# Nanobody substitutions against an HPt domain-containing protein

The target is an HPt domain-containing protein from Geobacteraceae: MDNQYRIINQCLQLLKQSEMPTIKKLRVEIQLIQMKRLLLNDALPSEVRSGSCGEEVFEGLLHQMKGICCGGYDGEALSELMERISGMLSILGSEQASPPH

The starting binder is this nanobody, numbered sequentially along the chain: QLQLVESGGGLVQAGGSLRLSCTASGSYSAMGWFRQGPGKEREFVASITRNYRFTYYADSVKGRFTISRDNAKNTLYLQMNSLKSEDTAVYYCAAKPAPPGSFRFLHWGKGTRVTVSS

None of these binders has been made or tested, so every structure and every effect on binding is a prediction.

Trial 1. Glycine in place of the binder's Phe103 scores far below the starting design. The phenylalanine lies against the target's Gln34, Leu38, Leu89 and Gly93, and its backbone hydrogen-bonds to target Ser90. With glycine, the nanobody cannot be placed reliably. The likely cost is the hydrophobic cover over the leucines, perhaps compounded by a floppier loop.

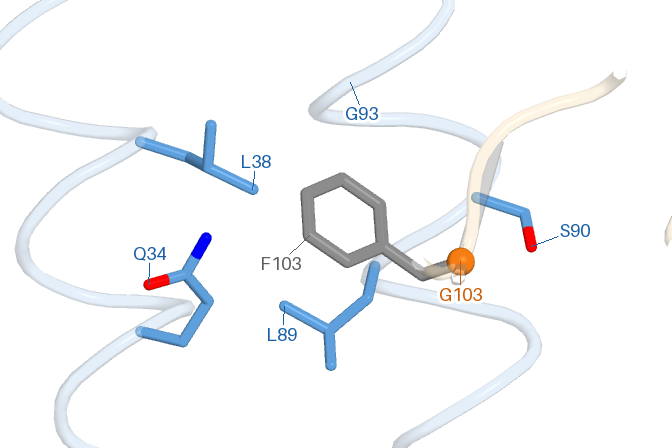
Glycine in place of Phe103, laid onto the earlier pose, with the old side chain gray, the new residue orange and target Gln34, Leu38, Leu89, Ser90 and Gly93 blue. Dashes in these pictures mark polar contacts in a single prediction; only those that persist from model to model count as bonds in the text.

Trial 2. With tyrosine in place of Arg50, the binder scores far below the incumbent, still the starting design. Arg50 only grazes the target's Glu83, yet the variant has no dependable binding mode. So faint a contact does not explain the result, although a rigid ring may be hard to accommodate here.

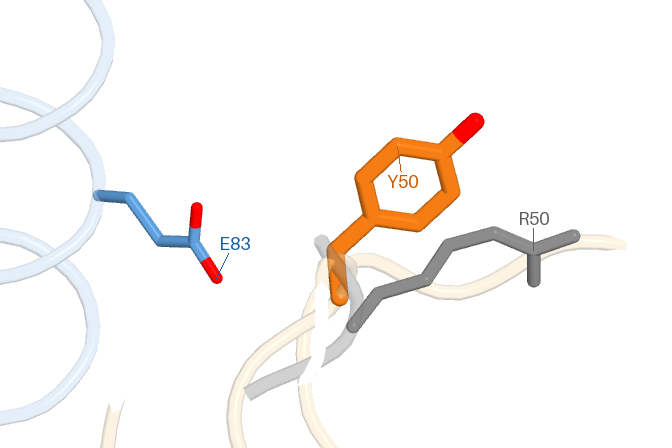
Tyrosine in place of Arg50, beside target Glu83.

Trial 3. Arginine in place of the binder's Tyr52 scores far below the incumbent. The tyrosine rests on target Ser79, Glu80 and Glu83, with a hydrogen bond from its backbone to Glu83. A positive charge looks a natural partner for those glutamates, but no convincing complex emerges. Presumably the broad ring supplies a fit against this helix that charge alone cannot replace.

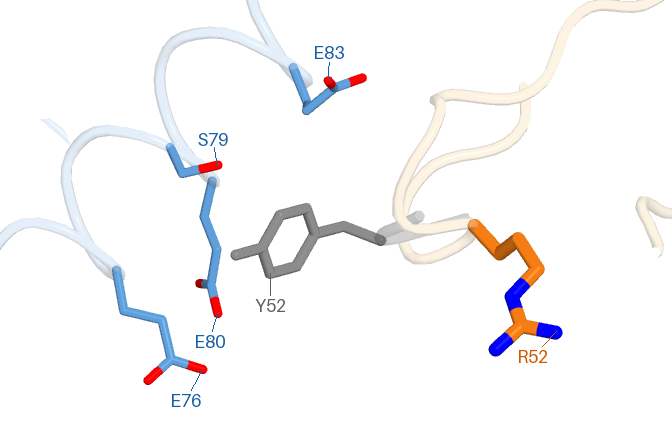
Arginine in place of Tyr52, with target Glu76, Ser79, Glu80 and Glu83.

Trial 4. Threonine in place of the binder's Lys96 scores above the incumbent and is carried forward. Lysine hydrogen-bonds to target Ser86 and Ser90, whereas threonine scarcely reaches Ser90. Elsewhere, binder Asn51 settles against target Glu83, and binder Arg53 picks up target Ser79 and Glu80 as binder Tyr52 releases them and its backbone bond to Glu83. The lysine's hydrogen bonds may not repay the cost of stripping water from its charge, or the benefit may lie in that rearrangement.

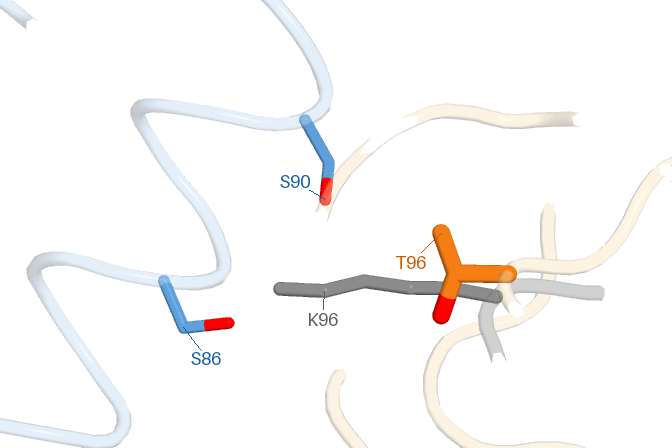
Threonine in place of Lys96, near target Ser86 and Ser90.

Trial 5. Lysine in place of the binder's Thr49 scores far below the new incumbent. The threonine both touches target Glu83 and hydrogen-bonds to it. Lysine could in principle pair with that carboxylate, but the variant's position on the target becomes uncertain. A site already within reach of a short hydroxyl side chain probably has little room for a long one.

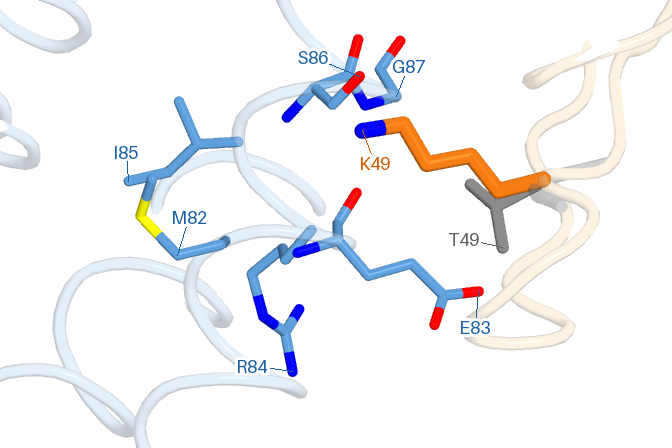
Lysine in place of Thr49, superposed on the earlier pose, with the target stretch from Met82 to Gly87.

Trial 6. Putting methionine in place of Phe105 gives a binder that scores far below the incumbent. The ring sits against target Ser90, while methionine merely brushes Ser90 and Ser94. Binder Phe103 also loses its backbone bond to Ser90, and binder Glu43 ends up near the similarly charged target Glu47. Hydrophobicity alone seems insufficient, and the flat, rigid ring may help hold the loop in position.

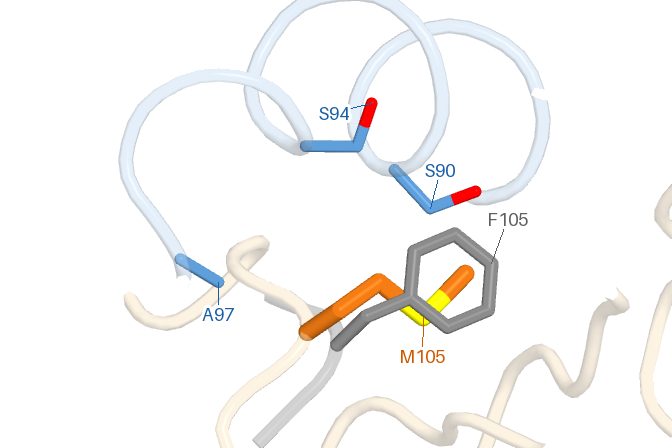
Methionine in place of Phe105, with target Ser90, Ser94 and Ala97.

Trial 7. Methionine in place of the binder's Arg50 scores about level with the incumbent and is not kept. Either side chain makes only glancing contact with target Glu83. New hydrogen bonds, from binder Arg42 to the backbone of target Ser94 and from the backbone of binder Tyr52 to Glu83, bring no evident benefit. Taken with trial 2, this suggests that position 50 can do without its charge but prefers a flexible chain to a bulky ring.

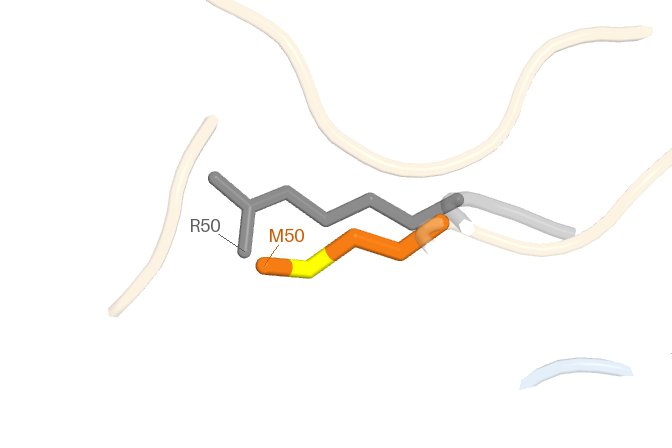
Methionine in place of Arg50, with no target residue near enough to draw.

Trial 8. Glycine in place of the binder's Phe54 scores far below the incumbent. The ring lies across target Glu80, Glu83 and Arg84, and without it no trustworthy pose is found. Those residues are charged at their tips, but their methylene groups offer a nonpolar surface, which glycine presumably leaves uncovered.

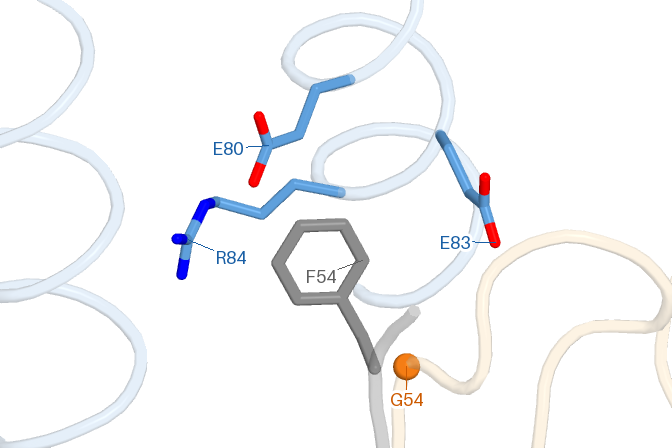
Glycine in place of Phe54, overlaid on the earlier pose, with target Glu80, Glu83 and Arg84.

Trial 9. With glutamine in place of Phe54, the binder scores far below the incumbent. Of the ring's target partners, glutamine keeps only Arg84. Binder Thr49 and Asn51 lose hydrogen bonds to target Glu83, and binder Arg53 loses its bond to target Ser79. A salt bridge from Arg53 to target Glu80 and a backbone bond from binder Arg50 to Glu83 do not compensate. The ring appears to support the surrounding polar network as well as its own packing.

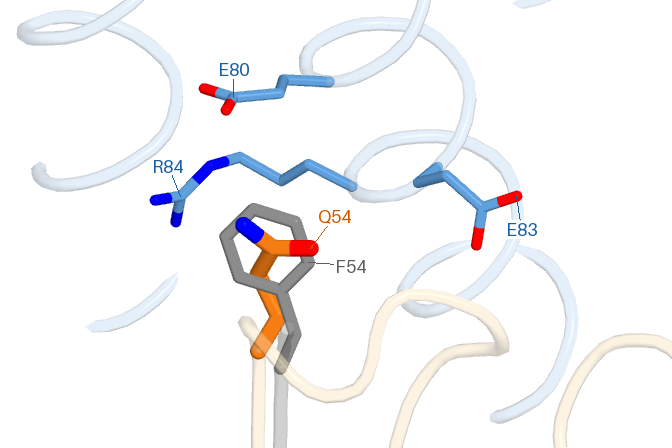
Glutamine in place of Phe54, facing target Glu80, Glu83 and Arg84.

Trial 10. Tyrosine in place of the binder's Phe54 scores much the same as the incumbent, so phenylalanine stays. The ring still rests on target Glu83 and Arg84, and now hydrogen-bonds to target Gln64 and the backbone of Glu80. Meanwhile binder Arg53 lets go of target Ser79, and binder Lys62 loses its salt bridge to target Glu56. The aromatic ring seems to be what matters, with the polar exchanges roughly cancelling.

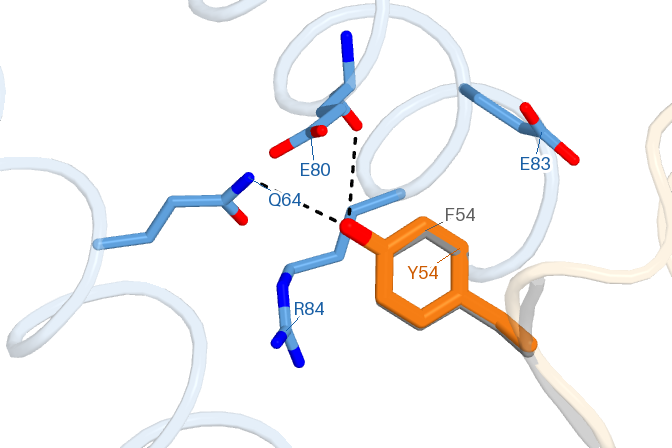
Tyrosine in place of Phe54, among target Gln64, Glu80, Glu83 and Arg84.

Trial 11. A binder with histidine in place of Thr96 and glutamine in place of Phe105 scores far below the incumbent. Both original residues meet target Ser90, the threonine only lightly, and the variant cannot be positioned with any assurance. Losing the ring is a plausible cause given trial 6, but the histidine's share cannot be separated out.

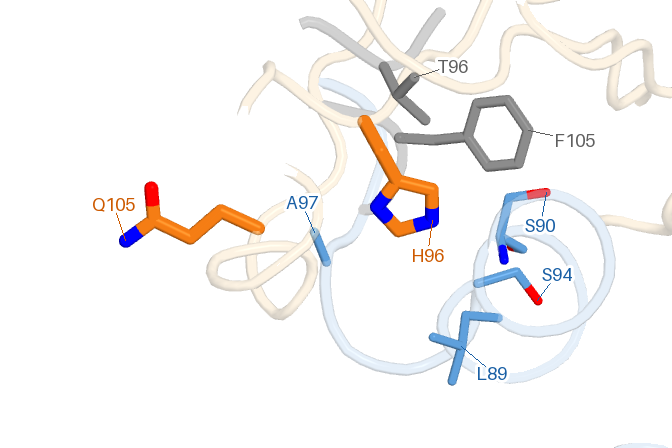
Histidine in place of Thr96 and glutamine in place of Phe105, with target Leu89, Ser90, Ser94 and Ala97.

Trial 12. Glutamate in place of the binder's Phe54 scores far below the incumbent. No reliable complex is predicted. The substitution removes the ring from target Glu80, Glu83 and Arg84 and would set a carboxylate beside those glutamates. Repulsion probably adds to the lost packing, despite the nearby arginine.

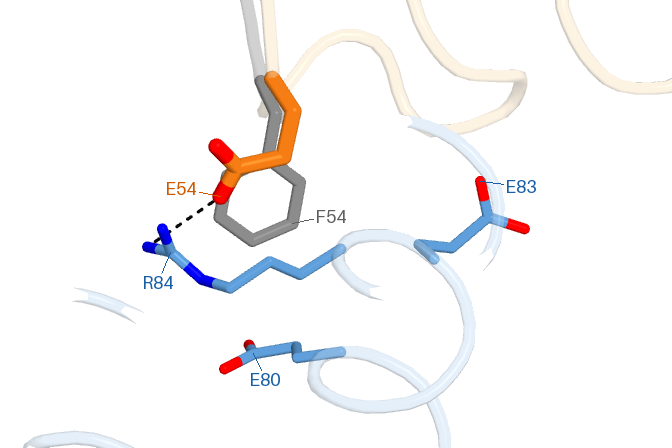
Glutamate in place of Phe54, alongside target Glu80, Glu83 and Arg84.

Trial 13. Glycine in place of the binder's Arg53, together with isoleucine in place of Phe103, scores above the incumbent, and both substitutions are carried forward. Arg53 forms salt bridges with target Glu76 and Glu83 and also contacts Ser79 and Glu80, whereas glycine just skims Glu83. Isoleucine keeps target Leu89 but gives up Gln34, Leu38 and Ser90. Binder Asn51 loses its packing and Lys62 its salt bridge, but binder Tyr52 returns to target Ser79 and Glu80 and regains its backbone bond to Glu83. Glycine may let that tyrosine seat better, though neither substitution can be credited alone.

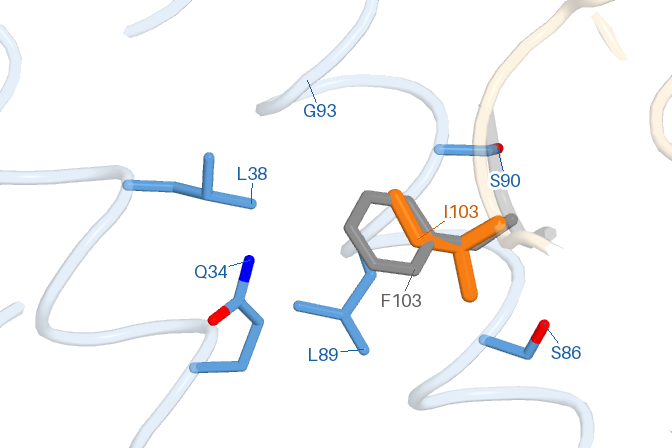
Isoleucine in place of Phe103, with target Gln34, Leu38, Ser86, Leu89, Ser90 and Gly93.

Trial 14. Leucine in place of Phe54 and tyrosine in place of Phe105 give a binder that scores below the incumbent. Leucine holds target Glu83 and Arg84 but misses Glu80, while the tyrosine lies on target Ser90 as phenylalanine does. Elsewhere binder Tyr52 gains a bond to the backbone of target Glu76, binder Arg42 leaves target Pro99, and binder Lys62 switches from target Gly51 to Glu56. Reduced coverage at position 54 would fit the earlier trials, but either substitution could be responsible.

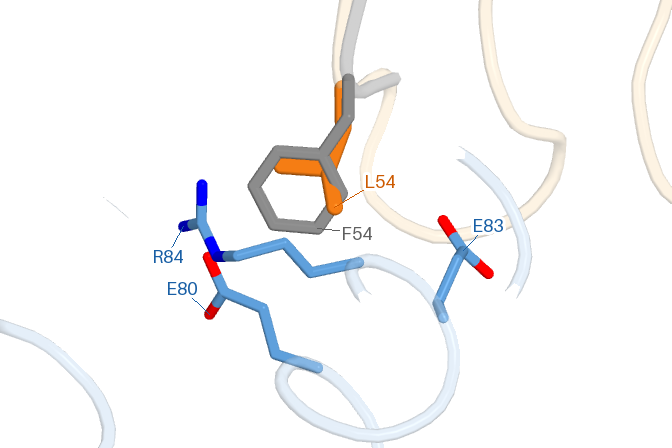
Leucine in place of Phe54, next to target Glu80, Glu83 and Arg84.

Trial 15. With tyrosine in place of Ile103, the binder scores above the incumbent and replaces it. Where isoleucine contacts only target Leu89, tyrosine spreads over Gln34, Leu38, Leu89 and Ser90. It also hydrogen-bonds to Gln34 and restores the backbone bond to Ser90. A ring with a polar tip plausibly suits this patch, covering the leucines while offering the glutamine a partner.

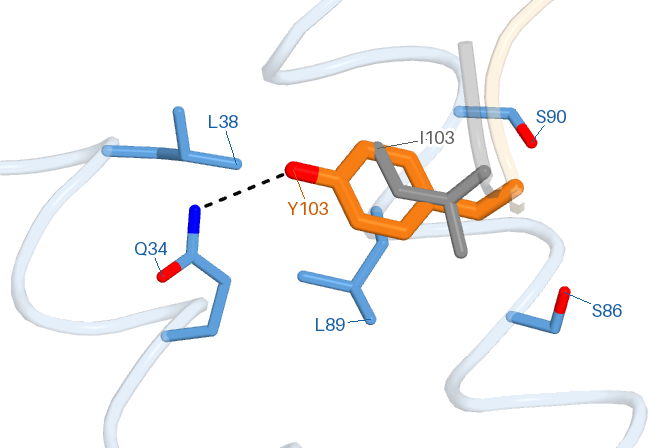
Tyrosine in place of Ile103, with target Gln34, Leu38, Ser86, Leu89 and Ser90.

Trial 16. Proline in place of the binder's Tyr103 scores on a par with the incumbent, which keeps its tyrosine. Proline rests on target Ser86 and Leu89, without the hydrogen bonds to Gln34 and Ser90 or the contact with Leu38. The contacts alone do not explain the tie. Proline may compensate by stiffening the loop while still covering Leu89, neither of which glycine can do.

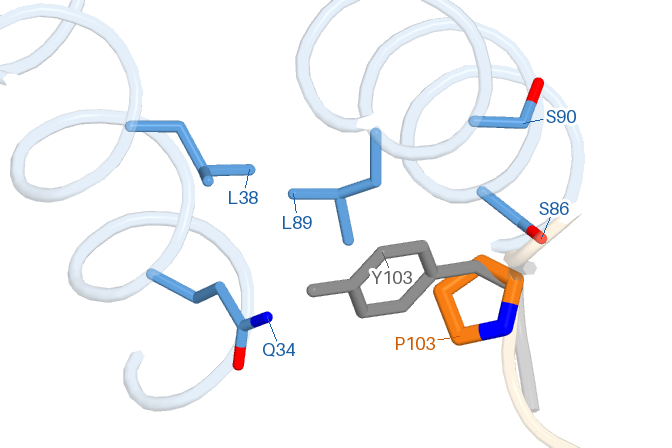
Proline in place of Tyr103, near target Gln34, Leu38, Ser86, Leu89 and Ser90.

Trial 17. Aspartate in place of the binder's Phe105 scores far below the incumbent. The packing against target Ser90 disappears, and aspartate finds no lasting partner. Binder Tyr103 also loses its hold on target Gln34 and its backbone bond to Ser90. New contacts from binder Arg42 to target Ser98 and binder Lys62 to target Glu56 do not offset this. As with methionine, the damage spreads to position 103, suggesting that Phe105 braces the loop.

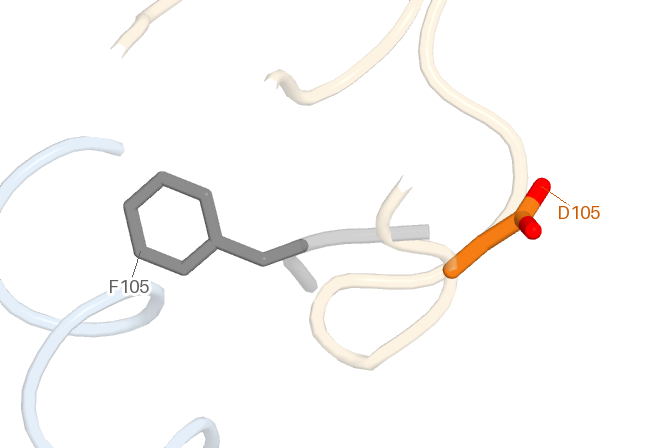
Aspartate in place of Phe105, with the old binder laid onto the new pose and no target residue close enough to show.

Trial 18. Arginine in place of the binder's Thr49 scores below the incumbent. It trades threonine's hydrogen bond and packing at target Glu83 for a salt bridge, and leans on target Ser86 and Gly87. Binder Lys62 regains its salt bridge too, but binder Phe44 leaves target Ser52, and binder Asn51 now presses against Glu83 without hydrogen-bonding to it. As with lysine, a long cation seems to disturb the close fit around this glutamate.

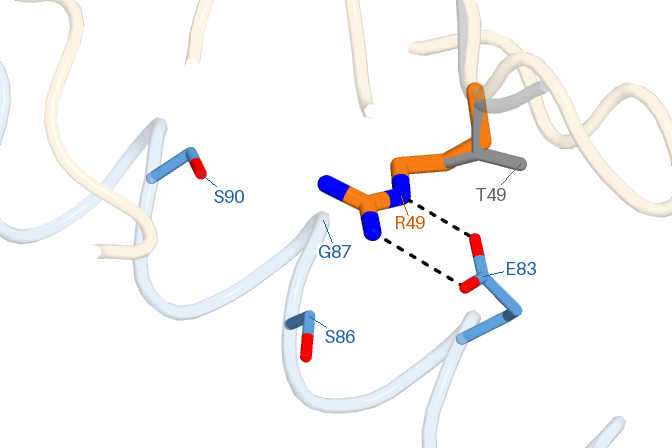
Arginine in place of Thr49, with target Glu83, Ser86, Gly87 and Ser90.

The best design overall comes from trial 15 and scores far above the start. It has glycine in place of Arg53, threonine in place of Lys96 and tyrosine in place of Phe103.

Its sequence is: QLQLVESGGGLVQAGGSLRLSCTASGSYSAMGWFRQGPGKEREFVASITRNYGFTYYADSVKGRFTISRDNAKNTLYLQMNSLKSEDTAVYYCAATPAPPGSYRFLHWGKGTRVTVSS

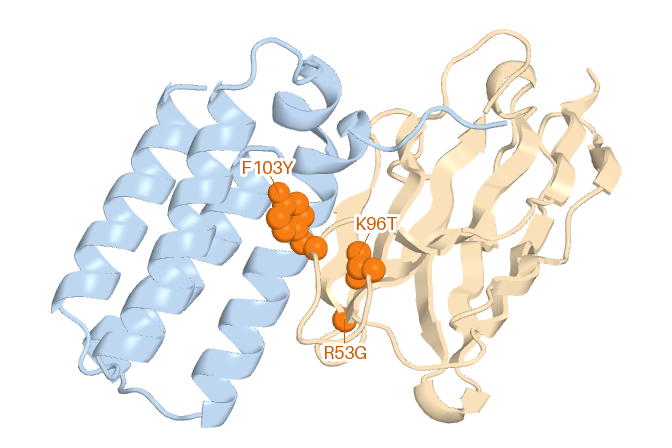
The final complex, with the target pale blue, the binder pale orange and the side chains that differ from the start as orange spheres.

The predictions favor a binder that lays aromatic rings along the target's helical surface. Around target Glu80, Glu83 and Arg84, that means tyrosine at binder position 52 and phenylalanine or tyrosine at 54, with the short polar Thr49 and Asn51 hydrogen-bonding to Glu83. Farther along, they favor binder Phe105 against target Ser90 and a residue at 103 that covers target Leu89, where tyrosine and proline do about equally well. Threonine is preferred to lysine at binder position 96, while glycine at 53 is supported only as part of a pair. The modelled interface also includes binder Tyr56 on target Val57, Gly87, Met88 and Ile91, and binder Phe34, Phe44 and Trp108 on target Ser94, Ile91 and Ala97 respectively, though no trial varies these.

On the binder, the predictions argue against removing the rings at 52, 54 or 105, putting an acid at 54 or 105, placing glycine at 103, or placing tyrosine at 50. They also discourage answering the target's glutamates with long positive side chains at 49 or 52. Acidic as this surface is, predicted binding is better served by aromatic packing and hydrogen bonds from short side chains than by added charge.